Side-chain replacements in an antibody Fv against an SCP-2 sterol transfer family protein

The target is an SCP-2 sterol transfer family protein from Myxococcota: MPYTFLSDEWFAEVDQLVAAAGDLQIPAAMKAVEVNVTVKSATGETPLFMKDGLFTRGHQPAATTTLTLSADLARKIFVDGDAAAGVQAFLTGEIQVDGDLAKLVAMQTVEPSEPQKRLTQRIAAITT

The starting antibody Fv, with its heavy (H:) and light (L:) chains each numbered sequentially, is: VH: EVQLVQSGAEVKKPGSSVKVSCKASGGSFSDHPISWVRQAPGQGLEWMGVILPVFGATNYAQKFQGRVTITADESTSTAYMELSSLRSEDTAVYYCARREVSYPALDYWGQGTLVTVSS VL: NFMLTQPHSVSESPGKTVTISCTRSSGNIGSNYVQWYQQRPGSAPTTVIYEDNKRPSGVPDRFSGSIDSSSNSASLTISGLKTEDEADYYCQSNDTDIGAMVFGGGTKLTVL

The predicted pose of the binder on its target:
């Protein structure tokens, strides 16, 4: 049964999928990337924190880079895995970056591990 | 203060190419998108394309696809726009403009380069 | 793909208020931020509104921007018009589906 993206139920289900996935074999270059994310929708902003390619709710004060983007775009990039949409959105100003762009550049050249790919597919399958 | 200085005016014949330069100073170059926008005499602003220098990533307006090439040289902090197969309707002022990565506006504009295409 | 349509020209007397519209042809105006640029003759454009309704430093508070979802449009409002406001004004938004910046056709403001 799919869950609405960024709902409480969605986060709860994602947490269960992450726990069940075990060792994600996170590449070293991804471990260096810790980014705050602000997701904008018609009703407001949702603060998130990205680490190891995964989201938790809230910003972390120690992370000095913040991405700001729409909910539709966040879904395309982070759930559907559409990296080309991310680059296009950044080029036109639909993603704003406050902080260190170099970390994001480094992450884009790194292939996800096979466990990460399987987890992303499972998360996408439960997301609406 | 960020400044964008463009190459000087050019007069070109139909069928030829033009390459306009845009040199940035006063800030980082490689991690900010540079757009090219033209304006025919008495007409509005027309977006041509964009480059992010650190990736060399480009995107072009469909109207110019196949005729426009945008490049950047990080070592000289210079972006270039080349337009080929020139026609008289390509007569325009060509601007480079830079966006800050923290918001969507084009805040820094070059002075413009007049390109005149005549036989 | 969408277009942004502006009136070709508007005019108003000094001290009065003018509103310039920017109507999006397809999709929702609220899906992407709207910017407004002012261009005086012989000069490059300058930003007067960004992110729908925000002013850059140095832009007077008599410039304001708004979004109207029901008419699928953005508006630039200039109150207390001054003769130096006479310029061309362009709205701009982004088409995320094709990765393009989209400008409106421009509005010539005359202050009589």
């Amino acid at each position: 049964m799919p869950y609405t993206f960024l709902s409480d139920e969605w986060f709860a289900e994602v947490d269960q999928l992450v726990a069940a996935a075990g060792d994600l074999q996170i590449p070293a270059a991804m471990k260096a990337v810790e980014v705050n994310v602000t997701v904008k929708s018609a009703t407001g902003e949702t603060p998130l924190f990205m680490k190891d390619g995964l989201f938790t709710r809230g910003h972390q004060p120690a992370a000095t880079t913040t991405l700001t983007l729409s909910a539709d775009l966040a879904r395309k990039i982070f759930v559907d895995g559409d990296a080309a949409a991310g680059v296009q959105a950044f080029l036109t100003g639909e993603i704003q970056v406050d902080g260190d762009l170099a970390k994001l550049v480094a992450m884009q050249t790194v292939e996800p591990s096979e466990p990460q790919k399987r987890l992303t597919q499972r998360i996408a399958a439960i997301t609406t | 203060e960020v400044q964008l200085v463009q190459s000087g005016a050019e007069v070109k014949k139909p069928g030829s190419s033009v390459k306009v330069s845009c040199k940035a100073s006063g800030g980082s170059f490689s991690d900010h998108p540079i757009s090219w926008v033209r304006q025919a005499p008495g007409q509005g602003l027309e977006w041509m394309g964009v480059i992010l220098p650190v990736f060399g990533a480009t995107n072009y307006a469909q109207k110019f696809q196949g005729r426009v090439t945008i490049t950047a040289d990080e070592s000289t902090s210079t972006a270039y726009m080349e337009l080929s197969s020139l026609r008289s309707e390509d007569t325009a002022v060509y601007y480079c403009a830079r966006r800050e990565v923290s918001y969507p506006a084009l805040d820094y504009w070059g002075q413009g380069t007049l390109v005149t295409v005549s036989s | 793909n969408f277009m942004l349509t502006q009136p070709h020209s508007v005019s108003e007397s000094p001290g009065k208020t003018v509103t310039i519209s920017c109507t999006r042809s397809s999709g929702n105006i609220g899906s992407n931020y709207v910017q407004w640029y002012q261009q005086r003759p012989g000069s490059a454009p300058t930003t007067v509104i960004y992110e729908d309704n925000k002013r850059p430093s140095g832009v007077p508070d008599r410039f304001s921007g708004s979004i109207d979802s029901s008419s699928n449009s953005a508006s630039l409002t200039i109150s207390g018009l001054k003769t130096e406001d006479e310029a061309d004004y362009y709205c701009q938004s982004n088409d995320t589906d094709i990765g393009a910046m989209v400008f409106g056709g421009g509005t010539k403001l005359t202050v009589l």

All structures and binding outcomes described here are predicted by computation, and none is measured.

The first round pairs H:A57M/H:R99M, and the variant ranks lower than the starting design, which remains the incumbent. H:A57, in CDR-H2, only grazes target V87 and L91, whereas H:R99, in CDR-H3, hydrogen-bonds to the backbone of target F90 and lies against T92 and G93. A methionine side chain cannot donate that bond. This may explain the loss, but the variant has no reliable pose and the two replacements cannot be separated.

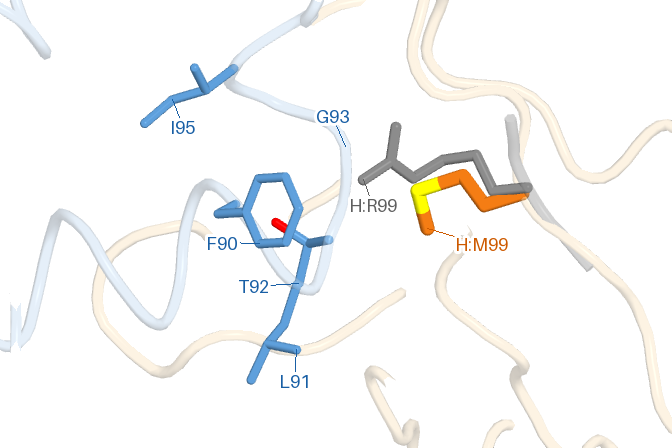
H:R99M is shown with target F90, L91, T92, G93 and I95, the old side chain in gray, the new one in orange and the target residues in blue. Each close-up shows one of several predicted models, with close polar atoms joined by dashes; the discussion ignores those that don't recur across predictions.

H:V101F scores far below the incumbent. This CDR-H3 valine rests against target F90 and V97, and its backbone hydrogen-bonds to that of V97. With phenylalanine, the complex cannot be modelled with confidence. Backbone pairing holds two chains close together, so there is probably too little room for a ring.

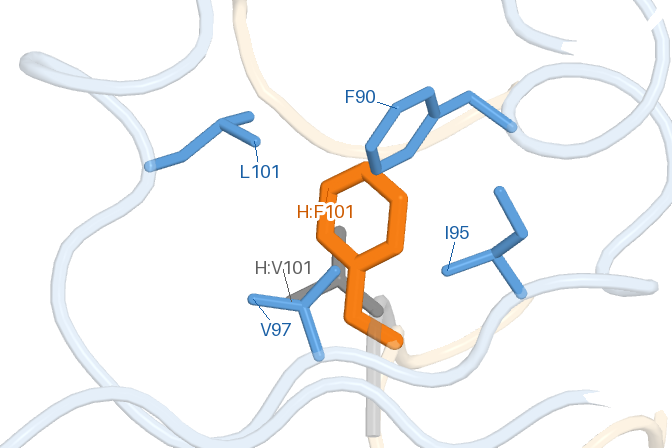
H:V101F is shown with target F90, I95, V97 and L101.

H:L52Y/H:S102R ranks about level with the incumbent and is not kept. In CDR-H2, H:L52 contacts target F90, and the tyrosine extends this to L91 and L101, while H:F55 also gains contact with L101. In CDR-H3, the serine skims target Q96 and V97, and the arginine just as lightly adds D98. Broader hydrophobic contact thus brings no evident benefit in this pair.

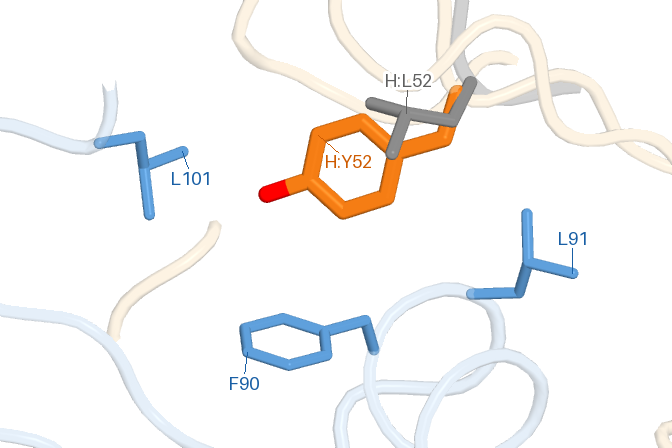
H:L52Y appears beside target F90, L91 and L101.

With H:D31N/H:V101Y, the design ranks worse. H:D31, in CDR-H1, lies against target L101, and asparagine keeps its size while removing its charge. Tyrosine places a ring where H:V101 meets target F90 and V97. No dependable pose emerges, and although crowding would agree with the phenylalanine result, H:D31N may also contribute.

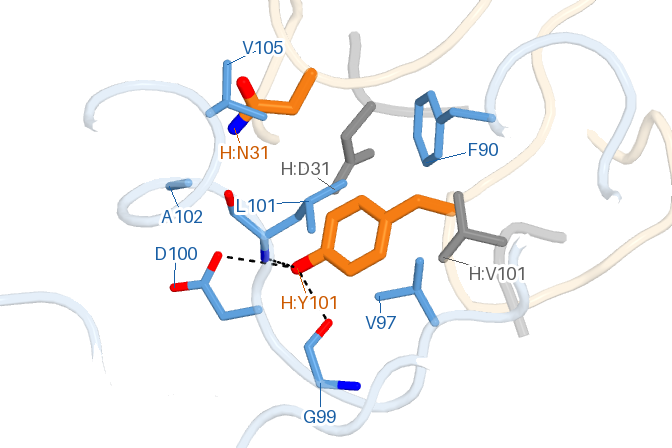
H:D31N/H:V101Y is drawn with target F90, V97, G99, D100, L101, A102 and V105.

H:L52W ranks lower than the incumbent. The leucine's contact with target F90 gives way to an uncertain binding arrangement. Since tyrosine is accommodated here, at least alongside H:S102R, aromatic character alone is an unlikely cause. The larger double ring of tryptophan may simply exceed the available space.

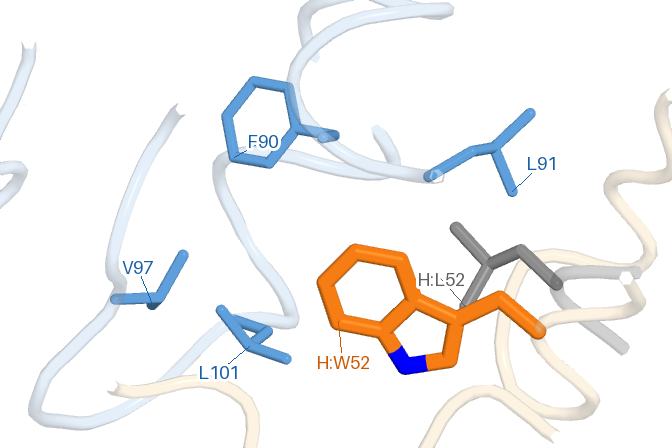
H:L52W is shown with target F90, L91, V97 and L101.

The next round, H:R99V/H:S102W, ranks far worse. Valine can neither reproduce the hydrogen bond from H:R99 to target F90 nor match the arginine's reach along T92 and G93. Tryptophan adds considerable bulk where H:S102 only brushes target Q96 and V97. Either change could be damaging, and there is no trustworthy pose to distinguish them.

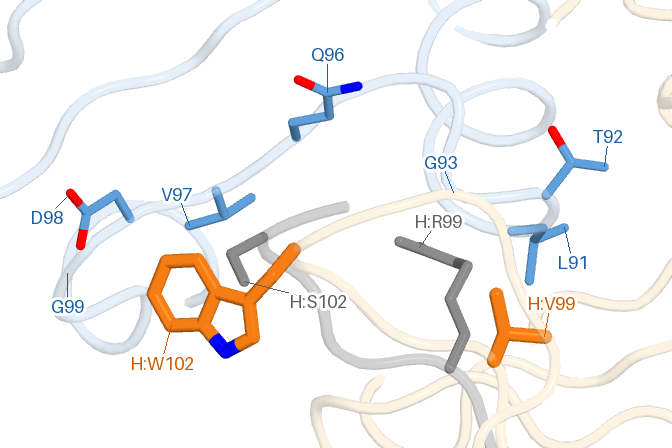
H:R99V/H:S102W appears with target L91, T92, G93, Q96, V97, D98 and G99.

H:R99K/L:N94D scores below the incumbent. Lysine retains the positive charge but lacks the planar, multiple-donor head of the arginine that bonds to target F90. L:N94, in CDR-L3, touches target T92 and E94, hydrogen-bonding to E94 and to the T92 backbone. Aspartate would remove its side-chain donor and set a negative charge beside a glutamate. Both explanations remain inferences, as the variant is not confidently placed on the target.

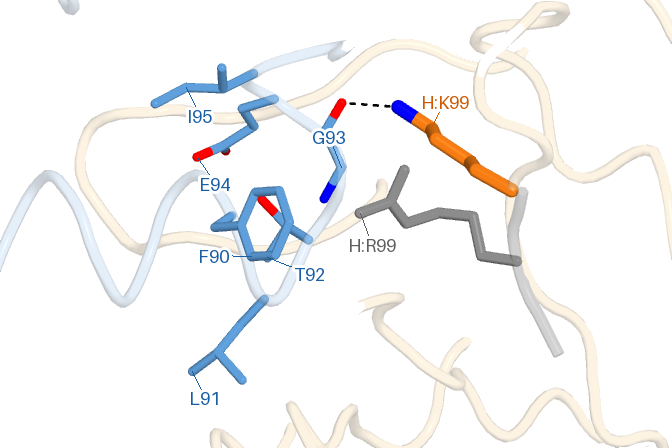
H:R99K is drawn with target F90, L91, T92, G93, E94 and I95.

On its own, H:V50F ranks worse. The CDR-H2 valine makes a compact hydrophobic contact with target L91, and the phenylalanine variant yields no convincing complex. Both side chains are nonpolar, so the difficulty more likely lies in size or shape.

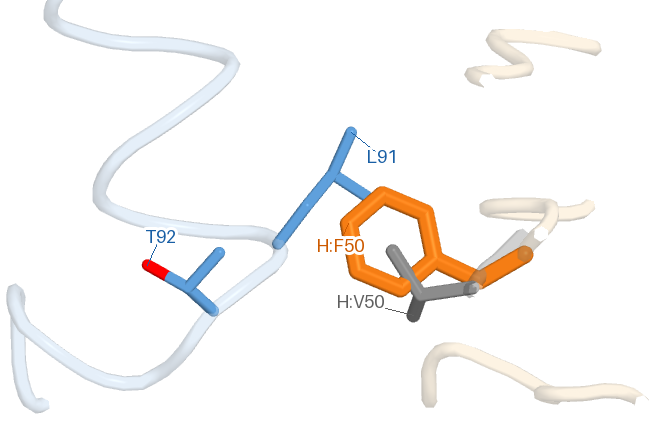
H:V50F is shown beside target L91 and T92.

H:V50Y/L:T96R ranks far lower than the incumbent. A ring again replaces the valine next to target L91, while in CDR-L3 arginine replaces a threonine that lies against target E94. Arginine might be expected to pair with that glutamate, but no reliable pose supports such a bridge. The drop could reflect the tyrosine, the long arginine or both.

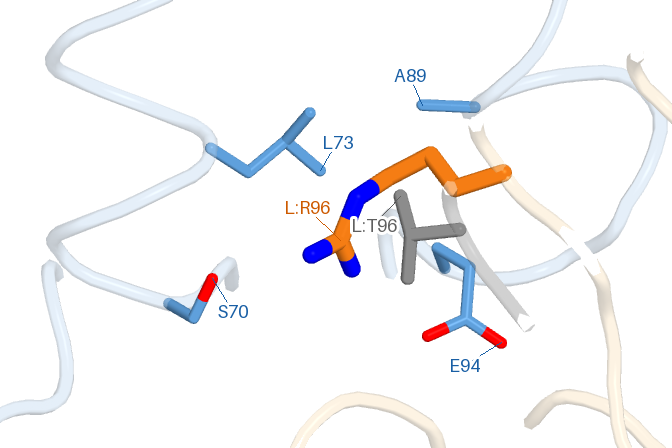
L:T96R appears with target S70, L73, A89 and E94.

The single replacement H:S102Y scores far below the incumbent. Serine hardly engages target Q96 and V97, yet with tyrosine the placement of the antibody becomes uncertain. A position with little contact is therefore not necessarily free to vary. Arginine is tolerated here in the third round, which suggests that a flexible chain can find room where a rigid ring cannot.

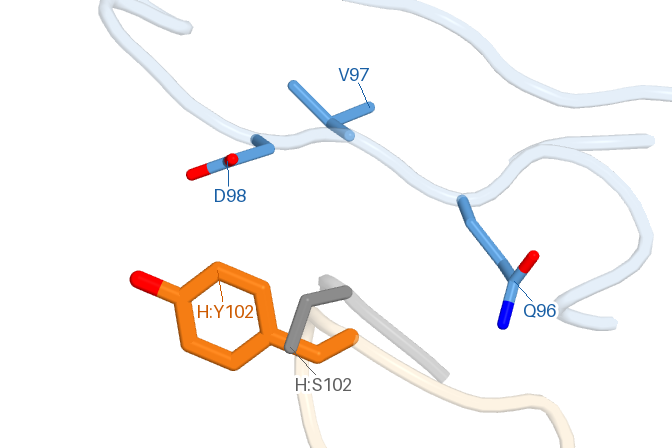
H:S102Y is drawn with target Q96, V97 and D98.

H:I51A/L:A100L leaves the ranking essentially unchanged, and the incumbent stays. H:I51, in CDR-H2, is only marginally in contact with target L91, as is L:A100, in CDR-L3, with target T92. The same holds after one side chain shrinks and the other grows, so neither appears to bear much of the interface.

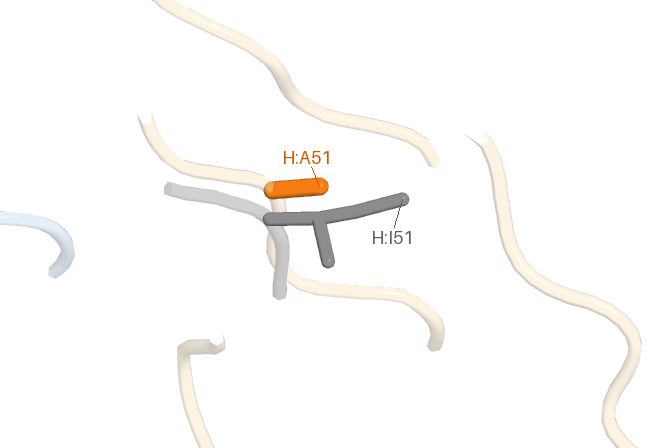
H:I51A is shown alone, with no target residue near enough to be drawn.

H:V54I ranks about the same as the incumbent and is not adopted. At this CDR-H2 position, valine and isoleucine both just reach target V105, so the extra carbon adds little. Elsewhere, L:T96 loses its packing against target E94, without an apparent net cost.

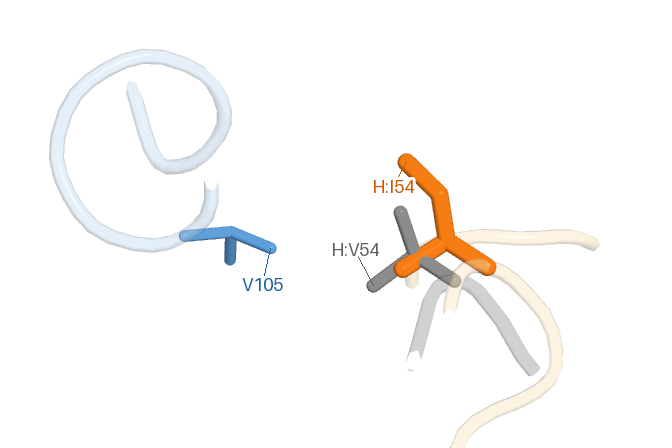
H:V54I appears beside target V105.

With H:L52V, the design ranks lower. Leucine lies against target F90, whereas the valine variant has no well-defined pose. Valine is shorter and branches closer to the backbone, so it may fail to reach the ring. Together with the tyrosine and tryptophan variants, this suggests a position that needs reach but has a size limit.

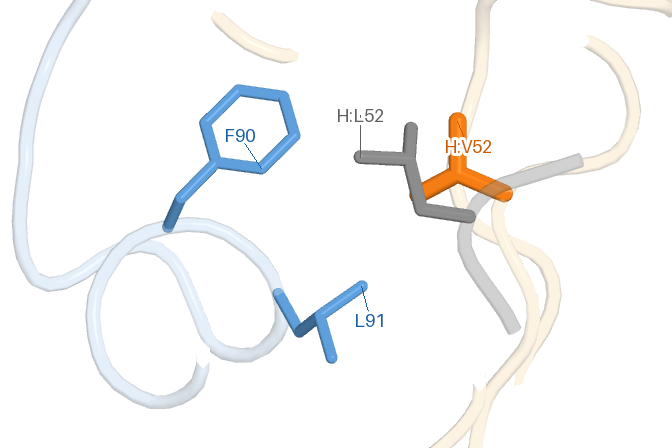
H:L52V is shown with target F90 and L91.

H:V101T/H:S102R ranks higher and replaces the starting design as the incumbent. Threonine has nearly the shape of valine and keeps both the contact with target F90 and the backbone pairing with V97. Its other packing contact shifts from V97 to L101, and its hydroxyl adds a hydrogen bond to the V97 backbone. H:R102, in place of the loosely engaged serine, lies against target D98 and makes its own backbone bond to V97. Fuller hydrogen bonding along this target strand plausibly explains the gain, although neither replacement is tested alone.

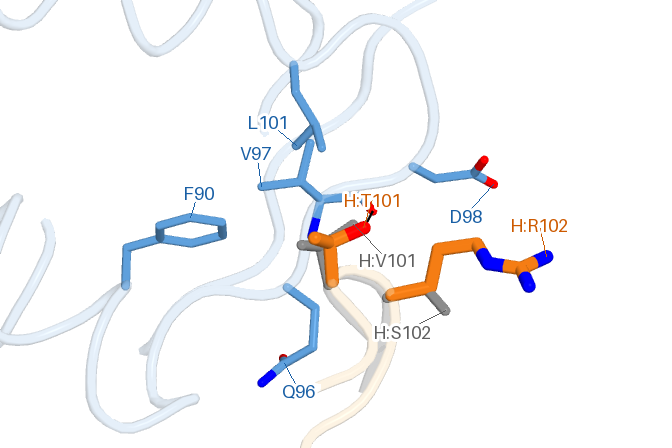
H:V101T/H:S102R is drawn with target F90, Q96, V97, D98 and L101.

L:S31A/L:G99F scores above the new incumbent, and both replacements are carried forward. Neither L:S31 nor its alanine substitute, in CDR-L1, contacts the target consistently. In CDR-L3, L:G99 only grazes target T92, but the phenylalanine spreads over A85, Q88 and A89, a helical surface whose small alanines could leave room for a ring. Relative to the incumbent, L:N32 also gains a hydrogen bond to target E94, L:N94 packs against E94, and L:M101 meets T92. The contacts point toward the phenylalanine, but the pair does not isolate its effect.

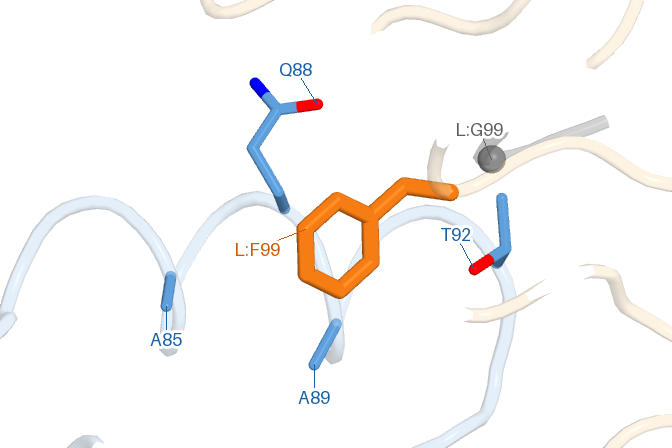
L:G99F appears with target A85, Q88, A89 and T92.

H:F55L ranks better and becomes the incumbent. The CDR-H2 phenylalanine contacts target V105 and Q108, while leucine keeps V105 and exchanges Q108 for V87. As this is the only replacement, the gain belongs to it. A branched aliphatic side chain probably fits these two helical valines better than a flat ring does.

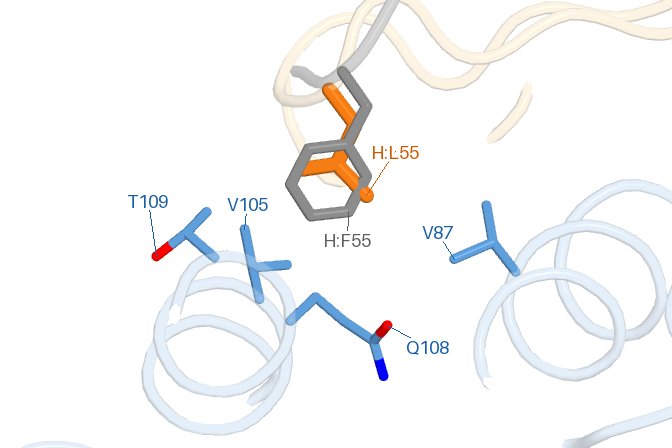
H:F55L is shown with target V87, V105, Q108 and T109.

H:V50M/H:T101V ranks far worse and is discarded. Methionine retains the contact of H:V50 with target L91 and extends to T92, while L:N94 and L:M101 both lose their packing on T92. The restored H:V101 keeps the contacts with target F90 and L101 and the backbone pairing with V97, but lacks the hydroxyl bond. A new hydrogen bond from H:N59 to target Q88 does not compensate. Crowding around T92, the missing hydroxyl or both may be responsible.

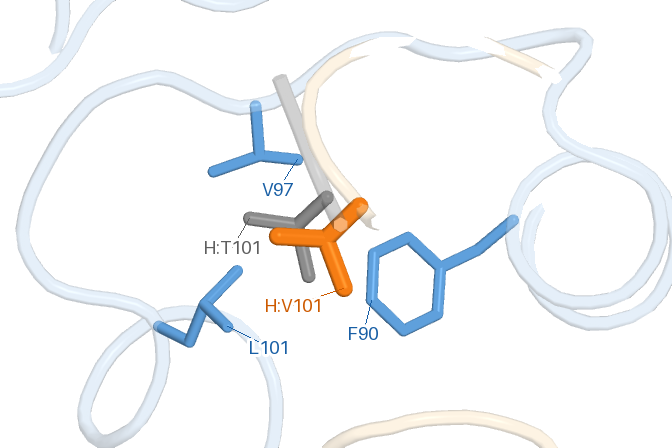
H:T101V is drawn with target F90, V97 and L101.

The best design overall carries H:F55L/H:V101T/H:S102R/L:S31A/L:G99F, ranks far higher than the start and has a confidently predicted interface. Its sequence is: VH: EVQLVQSGAEVKKPGSSVKVSCKASGGSFSDHPISWVRQAPGQGLEWMGVILPVLGATNYAQKFQGRVTITADESTSTAYMELSSLRSEDTAVYYCARRETRYPALDYWGQGTLVTVSS VL: NFMLTQPHSVSESPGKTVTISCTRSSGNIGANYVQWYQQRPGSAPTTVIYEDNKRPSGVPDRFSGSIDSSSNSASLTISGLKTEDEADYYCQSNDTDIFAMVFGGGTKLTVL

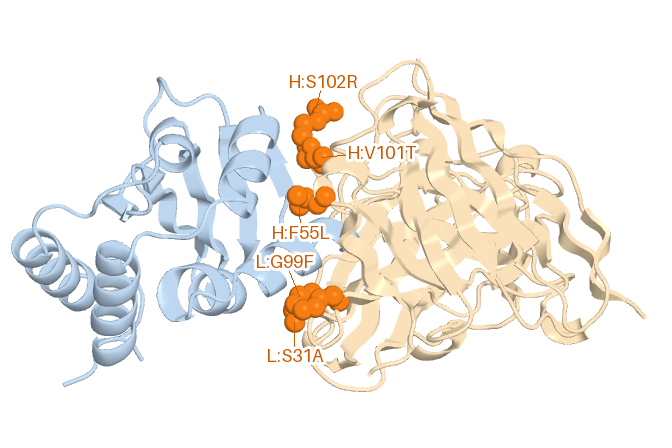
The whole final complex is shown with the target in pale blue, the binder in pale orange and the side chains that differ from the start as orange spheres.

The predictions favor a binder that covers the target's hydrophobic helical surface with side chains of moderate size. H:P33, H:V50 and H:L52 cover target F90 and L91, H:V54 and H:L55 meet V105, and H:L55 also reaches V87. The one ring introduced in the best design, L:F99, lies over target A85, Q88 and A89.

Along the adjoining loop and strand, the predictions favor well-placed hydrogen-bond donors. H:R99 bonds to the backbone of target F90, and the small, hydroxyl-bearing H:T101 to that of V97, with the flexible H:R102 against D98. L:N32, L:N94 and L:T96 offer neutral polar groups to target E94, while L:Y33 bonds to K40.

The predictions disfavor rings in place of H:V50, H:T101 or H:R102, and either tryptophan or valine in place of H:L52. Every variant that replaces H:R99 or L:N94, or lengthens H:V50 to methionine, also ranks lower, though always with a second replacement present. The modelled preference is for close-fitting side chains that preserve these hydrogen bonds, with bulk added only where the target leaves room.